User: The target is an HTH arsR-type domain-containing protein from Actinomycetes.

Target sequence: MGDVFKALADPTRRTILDELADRNGQTLFEICARLTTKHGLGSSRQAISQHLAVLEEAGLIETRRDGRYKFHYLDTAPLEPILERWLTKGRRDEDQPGERAR

Starting antibody Fv: VH: QITLKESGPTLVKPTQTLTLTCTFSGFSLSFDRALVSWIRQPPGKALEWLASIIDKRLNLYNPSLKSRLTVTKDTSKNQVVLTMTNMDPVDTATYYCARFGDDLNDYWGQGTLVTVSS VL: DIQMTQSPSSLSTSVGDRVTITCRASQDIDDDLAWYQQKPGKAPKLLIYDASKLQSGVASRFSGSGSGTDFTFTISSLQPEDVATYFCQQSSMFPWTFGQGTKLEIK

A model of the two together, with the target as the first chain:
Amino acid sequence: MGDVFKALADPTRRTILDELADRNGQTLFEICARLTTKHGLGSSRQAISQHLAVLEEAGLIETRRDGRYKFHYLDTAPLEPILERWLTKGRRDEDQPGERAR
Amino acid sequence: QITLKESGPTLVKPTQTLTLTCTFSGFSLSFDRALVSWIRQPPGKALEWLASIIDKRLNLYNPSLKSRLTVTKDTSKNQVVLTMTNMDPVDTATYYCARFGDDLNDYWGQGTLVTVSS
Amino acid sequence: DIQMTQSPSSLSTSVGDRVTITCRASQDIDDDLAWYQQKPGKAPKLLIYDASKLQSGVASRFSGSGSGTDFTFTISSLQPEDVATYFCQQSSMFPWTFGQGTKLEIK
């Protein structure tokens, strides 16, 4: 399993995840087109494909082939430990300090 | 069987606007995720990519021609439309529409020759 | 823009001969290269994609190789129906660009 923190460190990879959150299930060309037109990123198809491989190794995307297309889907499951570790426990402690102090 | 057919004028005068229509049969543009592209070929010269469209908000243009080009998709008619303004004799070419998937499996129309002359 | 340069511009050879055509990209395009066949008055037909992968329904005598900037297209044994113009296309970056083509004829 790849390192989620290293996968998230790259701004292009974060932009890819943002685009998948906006519209889940995209082909490589759809992702490239969105990065070019919306974000002004002129990365090559192979560079984007490599970013997608890094994200997939980290579990942040899942792929499915349907005929001649490979679709990429956002998968936030690897982020749940981060949320539980720092966001959920932090908010519970603030919201209900007496209960959580036990 | 997927087929593509270009239609539009074959003769255009300089400065006029060209409108070409690509009509698809054998699948629905409403659900397709491929790039639909317009590509032209001047007589005896290399192919030149003009524009591509995936959906109504996701289109790309050749930067050298961007100010002159518009591509739109009409899913109710199963058509993709190219508009090119301010035509010039150097724009004389065969214009193709093509459908490209991720692995570049392609379907091409037969092309339509557009001659620009006064 | 990525310039694609083909060599040779034309080629005349005999049935059964091995044909080799080269394509050079002005910058690294990894394996994002396709080869097309175009007969007079017809639309291009995709033969090879990703530099070396044979398109479905295409004869096995056609092949491609290379990566980066230098690519080769090969017909292992020329057939009469292979008379056409052949050209490469890069799909690494927009705008997509095409080689100028190689006109193949039989002696």
């Amino acid at each position: 399993m790849g390192d989620v923190f290293k996968a998230l460190a790259d701004p292009t990879r974060r932009t890819i995840l943002d685009e998948l959150a906006d519209r889940n299930g995209q082909t490589l060309f759809e992702i490239c087109a969105r990065l070019t037109t919306k974000h002004g990123l002129g990365s090559s198809r192979q560079a984007i494909s490599q970013h997608l491989a890094v994200l997939e190794e980290a579990g942040l995307i899942e792929t499915r082939r349907d005929g001649r297309y490979k679709f990429h889907y956002l998968d936030t499951a690897p982020l749940e430990p981060i949320l539980e570790r720092w966001l959920t426990k932090g908010r519970r402690d603030e919201d209900q300090p007496g209960e959580r102090a036990r | 069987q997927i087929t593509l057919k270009e239609s539009g004028p074959t003769l255009v005068k300089p400065t006029q606007t060209l409108t070409l229509t690509c009509t698809f049969s054998g699948f629905s543009l409403s659900f397709d995720r491929a790039l639909v592209s317009w590509i032209r070929q001047p007589p005896g010269k290399a192919l030149e990519w003009l524009a591509s469209i995936i959906d109504k908000r996701l289109n790309l243009y050749n930067p050298s021609l961007k100010s002159r080009l518009t591509v739109t998709k009409d899913t109710s008619k199963n058509q993709v439309v190219l508009t090119m303004t301010n035509m010039d004799p150097v724009d004389t070419a065969t214009y193709y529409c093509a459908r490209f998937g991720d692995d570049l499996n392609d379907y091409w129309g037969q092309g339509t020759l557009v001659t620009v002359s006064s | 823009d990525i310039q694609m340069t083909q060599s040779p511009s034309s080629l005349s050879t005999s049935v059964g001969d091995r044909v080799t055509i080269t394509c050079r990209a002005s910058q690294d395009i990894d394996d994002d290269l396709a080869w097309y066949q175009q007969k007079p008055g017809k639309a291009p037909k995709l033969l090879i994609y990703d530099a070396s992968k044979l398109q479905s329904g295409v004869a096995s005598r056609f092949s491609g190789s290379g990566s980066g900037t230098d690519f080769t297209f090969t017909i292992s044994s020329l057939q009469p129906e292979d008379v056409a113009t052949y050209f490469c296309q890069q799909s690494s970056m927009f705008p997509w660009t095409f080689g100028q083509g190689t006109k193949l004829e039989i002696k």

All structures and binding effects here are computed predictions rather than measurements.

With each chain numbered sequentially, what does swapping light serine 91 to tyrosine do to binding?

Advisor: It strengthens predicted binding, and this mutant becomes the parent. In CDR-L3, Ser91 hydrogen bonds to target Arg45 through its side chain and backbone. Tyr91 trades those bonds for packing against the arginine, whose flat, charged end probably suits an aromatic ring.

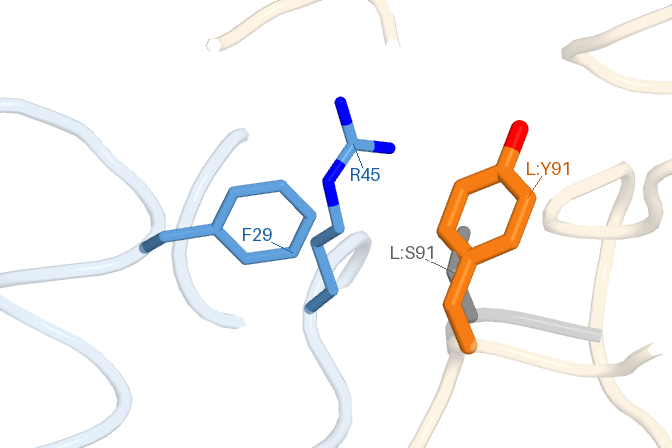
Light serine 91 to tyrosine, with the old side chain gray, the new one orange, and target Phe29 and Arg45 blue. In every panel, a dashed line is a polar contact in that particular model; the discussion ignores those that don't recur across predictions.

User: What is your best estimate of whether light aspartate 32 to tyrosine strengthens, weakens or preserves binding?

Advisor: It weakens it, by this estimate. Asp32 in CDR-L1 forms a salt bridge with target Arg45. Tyrosine lies against target Arg45 and Gln46 but cannot pair charges, which likely explains the loss. Heavy Asp102 also loses its hydrogen bond to the target Lys70 backbone.

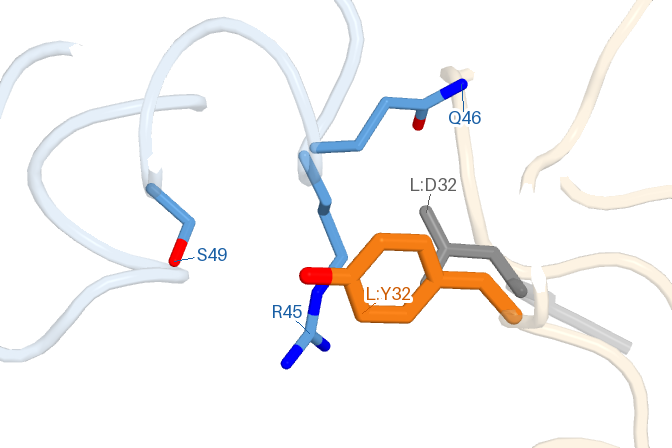
Light aspartate 32 to tyrosine, beside target Arg45, Gln46 and Ser49.

User: Is it bad news to combine heavy arginine 99 to tyrosine, light aspartate 32 to tyrosine and light aspartate 50 to asparagine?

Advisor: Yes, very bad news for predicted binding. In the parent, heavy Arg99 hydrogen bonds to target Tyr69, and both light aspartates pair with target Arg45. The mutant cannot be placed reliably on the target. Removing both charges is a plausible cause, though the swaps' shares are unknown.

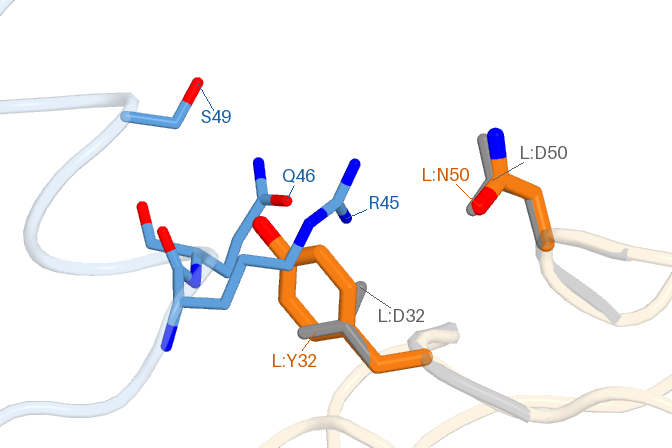
Light aspartate 32 to tyrosine and aspartate 50 to asparagine, overlaid on the parent's pose near target Arg45 and Gln46.

User: Does heavy aspartate 102 to alanine leave binding unchanged?

Advisor: No, predicted binding goes down. Asp102 in CDR-H3 rests against target Tyr69 and hydrogen bonds to the target Lys70 backbone. Alanine only grazes target Thr27 and Tyr69, and its methyl group cannot make that apparently useful bond.

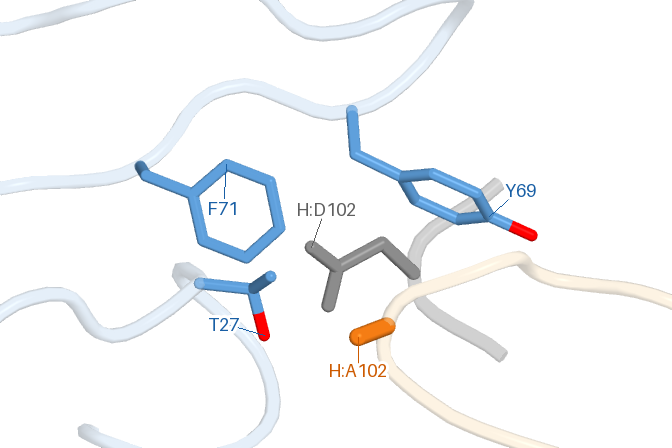
Heavy aspartate 102 to alanine near target Thr27 and Tyr69, with the parent overlaid on the mutant's pose.

User: Predict the outcome of light tyrosine 91 to arginine on complex formation.

Advisor: Complex formation is predicted to be disfavoured. Where tyrosine lies against target Arg45, the new arginine makes little contact, perhaps because the positive charges repel. The bond from heavy Asp102 to target Lys70 also disappears.

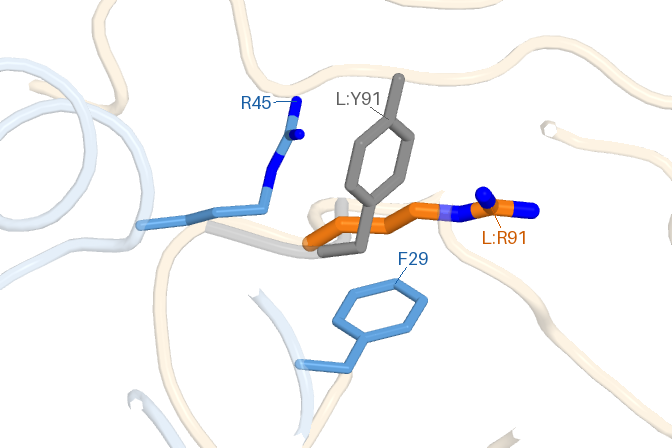
Light tyrosine 91 to arginine, beside target Phe29 and Arg45.

User: Verdict on heavy glycine 101 to leucine?

Advisor: Neutral in the prediction, so the parent stays. Gly101 in CDR-H3 only brushes target Phe29 and Tyr69, while leucine reaches target Arg68 and Tyr69. Contacts in CDR-H2 also rearrange, and the added packing brings no clear gain.

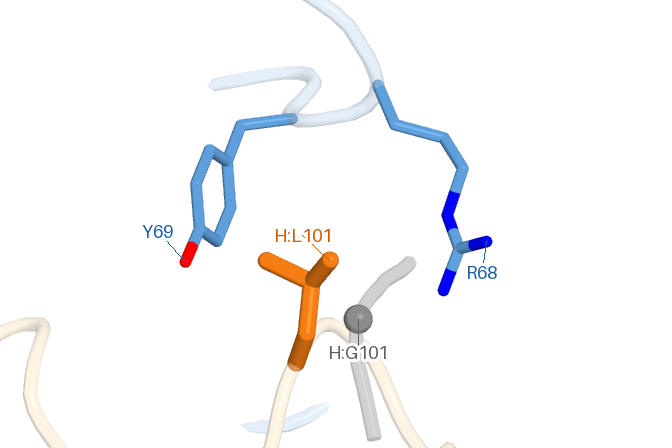
Heavy glycine 101 to leucine, beside target Arg68 and Tyr69.

User: What does heavy isoleucine 54 to lysine do to binding?

Advisor: It greatly weakens predicted binding. Ile54 in CDR-H2 sits against target Glu30, so lysine might seem to offer a salt bridge, but no dependable pose emerges. Repulsion from nearby target Arg23 and Arg34, or lost nonpolar packing, could be responsible.

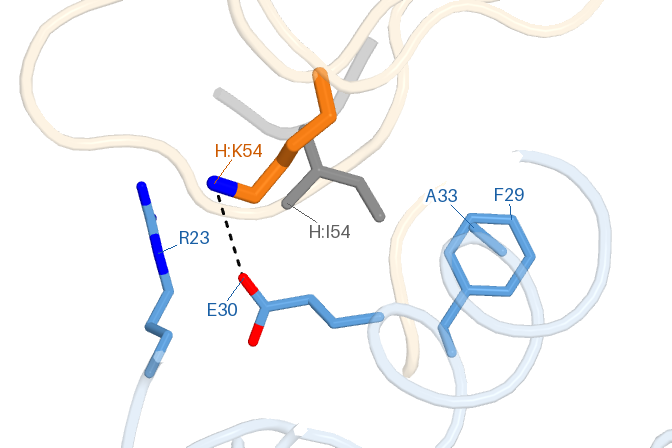
Heavy isoleucine 54 to lysine, near target Arg23, Phe29, Glu30 and Ala33.

User: By your best estimate, does heavy aspartate 102 to leucine strengthen, weaken or preserve binding?

Advisor: It weakens it, by this estimate. Leucine contacts target Thr27, Tyr69 and Phe71 but gives up the bond to the target Lys70 backbone. Together with the alanine mutant, this suggests that nonpolar contact cannot replace that bond.

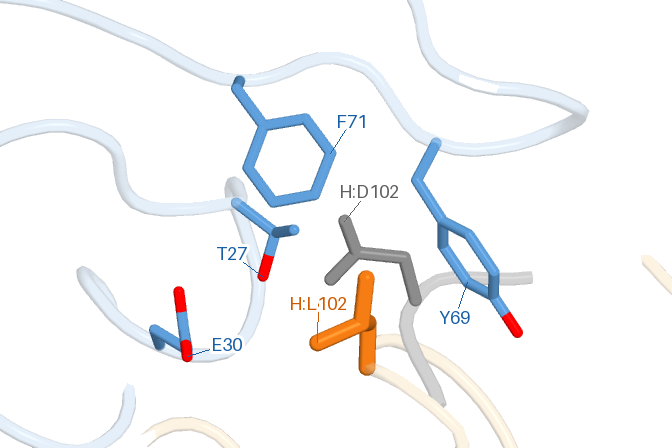
Heavy aspartate 102 to leucine near target Thr27, Tyr69 and Phe71, with the parent overlaid on the mutant's pose.

User: Is light aspartate 30 to leucine bad news for binding?

Advisor: Yes, the prediction is bad news. Either residue at this CDR-L1 position touches target Gln46, so the contacts do not explain the drop.

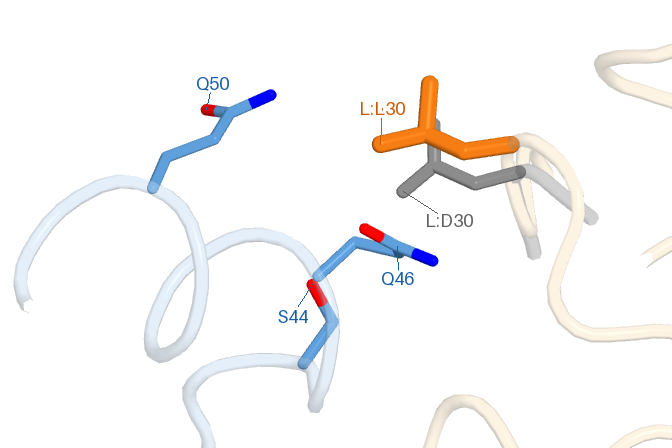
Light aspartate 30 to leucine, near target Ser44, Gln46 and Gln50.

User: Does heavy glycine 101 to alanine leave binding unchanged?

Advisor: Yes, predicted binding is about the same, and the parent keeps glycine. The added methyl meets target Arg68, while heavy Asp102 loses its packing against target Tyr69, possibly an even trade.

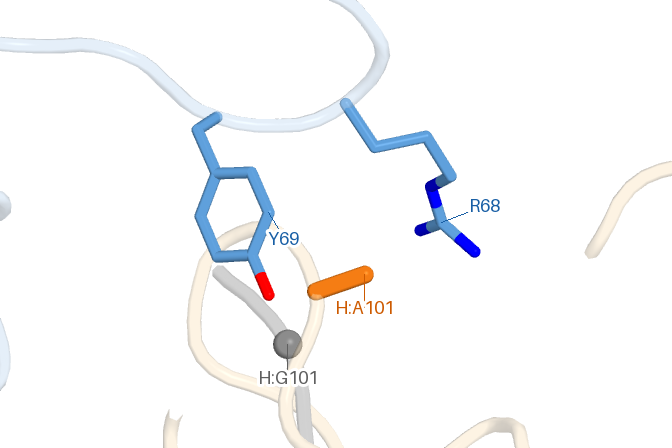
Heavy glycine 101 to alanine, beside target Arg68 and Tyr69.

User: Predict the combined outcome of heavy alanine 34 to tyrosine, isoleucine 54 to tyrosine and aspartate 102 to histidine.

Advisor: Complex formation is predicted to be strongly disfavoured. Heavy Ala34 in CDR-H1 touches target Tyr69 and bonds to it through its own backbone, whereas Tyr34 holds no stable contact. Heavy Tyr54 gains a hydrogen bond to target Glu30, but heavy His102 lacks the one to target Lys70. The pose shifts, perhaps to fit three bulkier side chains, and no single swap can be blamed.

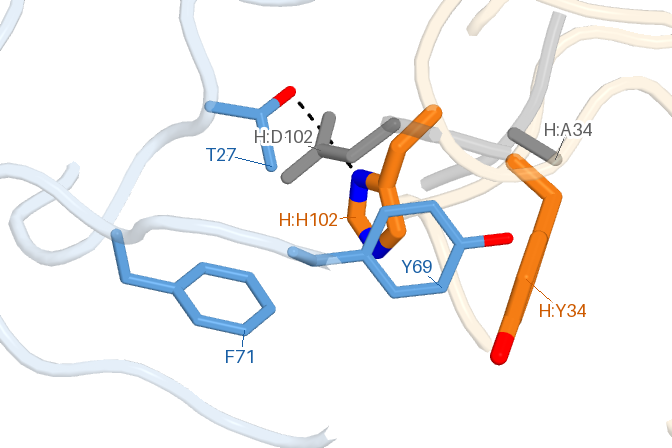
Heavy aspartate 102 to histidine and alanine 34 to tyrosine near target Thr27, Tyr69 and Phe71, with the parent overlaid on the mutant's pose.

User: Verdict on heavy leucine 58 to valine?

Advisor: Neutral, as modelled, so leucine stays. The shorter CDR-H2 side chain no longer reaches target Glu30 but still meets target Ala33 and Arg34, which seems sufficient.

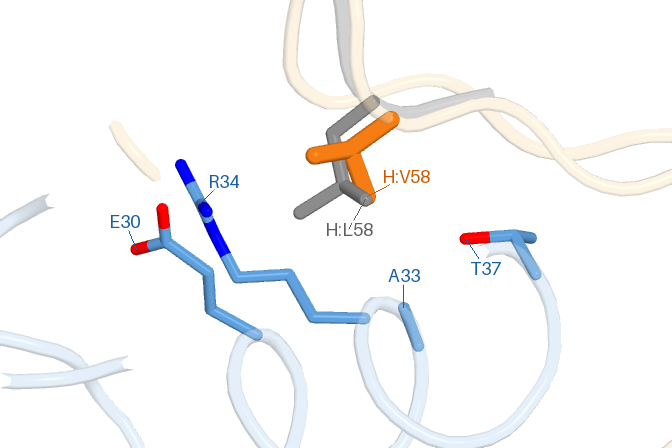
Heavy leucine 58 to valine, beside target Glu30, Ala33 and Arg34.

User: What does heavy arginine 33 to alanine do to binding?

Advisor: It strengthens predicted binding, making this the new parent. Arg33 in CDR-H1 has a salt bridge to target Glu30 and a hydrogen bond to the target Gly25 backbone, but sits close to positively charged target Arg23. Alanine keeps only the contact with target Phe71. Relief from repulsion may outweigh the lost bonds.

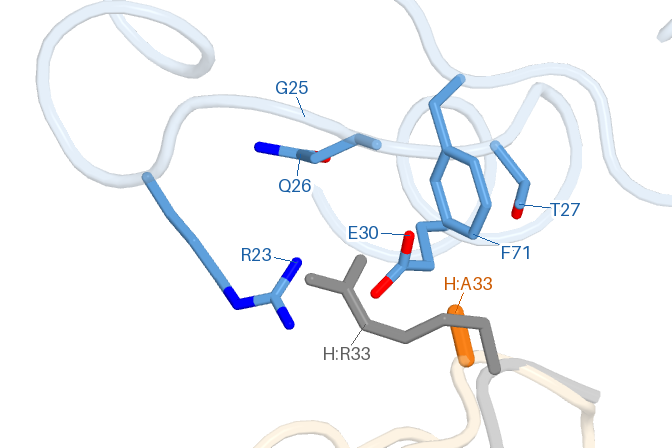
Heavy arginine 33 to alanine, among target Arg23, Gly25, Glu30 and Phe71.

User: What is your best estimate for heavy alanine 33 to histidine, leucine 35 to methionine and glycine 101 to alanine together?

Advisor: They strengthen binding, by this estimate, and all three enter the parent. Heavy His33 keeps the target Phe71 contact and hydrogen bonds to target Glu30, probably without arginine's full charge. Heavy Met35 meets target Phe29 as leucine does, and heavy Ala101 rests against target Arg68 and Tyr69.

Heavy Asp55 and Asp103 gain salt bridges to target Arg34 and Arg68 respectively, while heavy Arg99 loses its bond to target Tyr69. Ala101 alone is neutral in an earlier parent, and the credit here belongs to the combination.

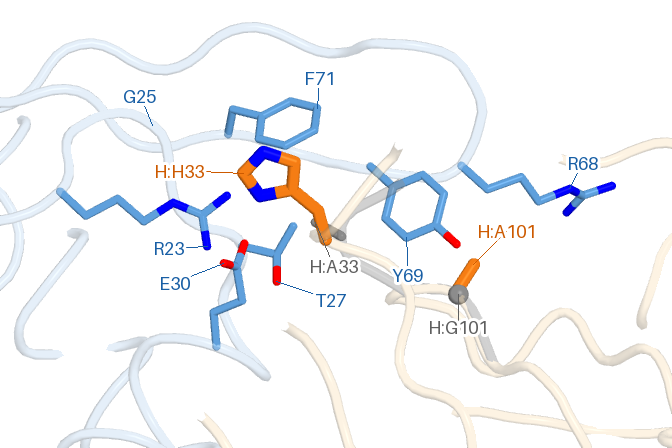
Heavy alanine 33 to histidine and glycine 101 to alanine, with target Glu30, Arg68, Tyr69 and Phe71.

User: Is heavy asparagine 105 to glutamine bad news for binding?

Advisor: No, it is predicted to be neither good nor bad, so asparagine stays. Both side chains reach target Arg68 from CDR-H3. Glutamine adds a hydrogen bond to it, perhaps offset by the cost of ordering a longer side chain.

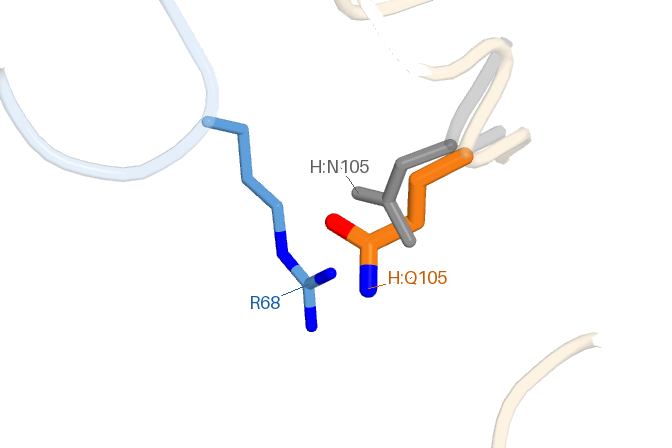
Heavy asparagine 105 to glutamine, beside target Arg68.

User: Do heavy aspartate 55 to glutamate, lysine 56 to aspartate and aspartate 102 to proline together leave binding unchanged?

Advisor: No, computed binding goes down. Heavy Glu55 retains the salt bridges to target Arg23 and Arg34, and heavy position 56 has no lasting contact either way. Heavy Pro102 still touches target Thr27 and Tyr69 but loses the bond to target Lys70. That fits the other swaps at 102, although proline's effect is not isolated.

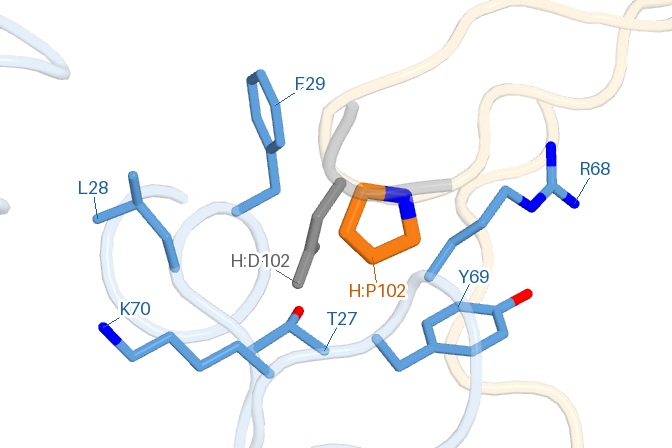
Heavy aspartate 102 to proline, near target Thr27, Tyr69 and Lys70.

User: Predict the outcome of light tryptophan 96 to valine on complex formation.

Advisor: It is predicted to be disfavoured. Trp96 in CDR-L3 lies against target Phe29, and valine appears too short to reach. Heavy Asp102 also loses its hold on target Tyr69 and Lys70, so the large ring may help seat CDR-H3.

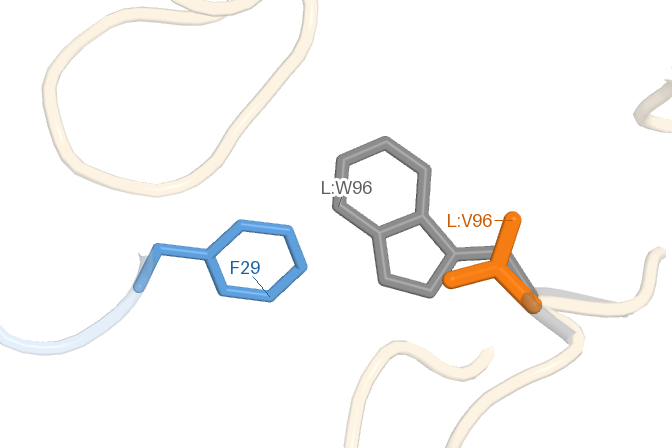
Light tryptophan 96 to valine, near target Phe29.

User: Verdict on light tyrosine 91 to phenylalanine?

Advisor: Neutral by prediction, so tyrosine stays. Both rings lie against target Arg45, which suggests that the ring matters and the hydroxyl is dispensable.

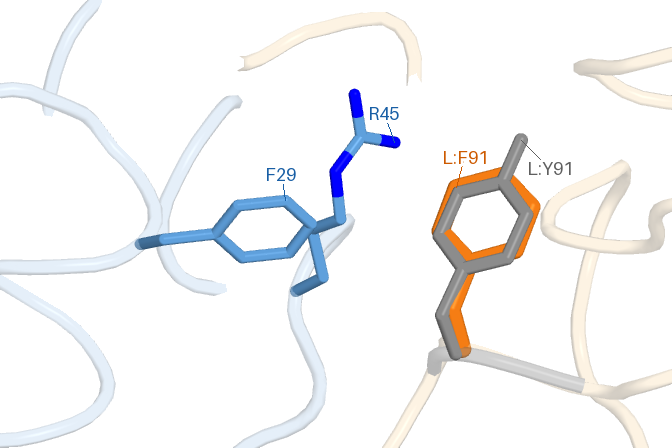
Light tyrosine 91 to phenylalanine, beside target Phe29 and Arg45.

User: Which design is best overall?

Advisor: The current parent, which is predicted to bind far better than the start. It carries light serine 91 to tyrosine, plus heavy arginine 33 to histidine, leucine 35 to methionine and glycine 101 to alanine.

Final sequence: VH: QITLKESGPTLVKPTQTLTLTCTFSGFSLSFDHAMVSWIRQPPGKALEWLASIIDKRLNLYNPSLKSRLTVTKDTSKNQVVLTMTNMDPVDTATYYCARFADDLNDYWGQGTLVTVSS VL: DIQMTQSPSSLSTSVGDRVTITCRASQDIDDDLAWYQQKPGKAPKLLIYDASKLQSGVASRFSGSGSGTDFTFTISSLQPEDVATYFCQQYSMFPWTFGQGTKLEIK

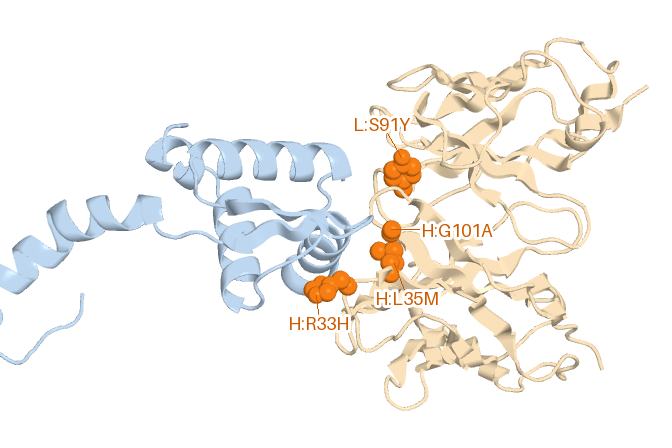
The whole final complex, with the target pale blue, the binder pale orange and side chains that differ from the start as orange spheres.

User: What does this target want from a binder?

Advisor: The predictions favour surrounding target Arg45 with an aromatic ring at light 91 and acids at light 32 and 50, though light 50 is never swapped alone. They also favour light Trp96 against target Phe29, light Asp30 beside target Gln46, and heavy Asp102 bonded to the target Lys70 backbone. Near target Arg23, heavy 33 does better as alanine than arginine, and better still as histidine alongside heavy Met35 and Ala101. Heavy 58, 101 and 105 tolerate the swaps tried.

The predictions argue against positive charge at heavy 33, heavy 54 or light 91, nonpolar replacements for heavy Asp102, and enlarging heavy 34, 54 and 102 together.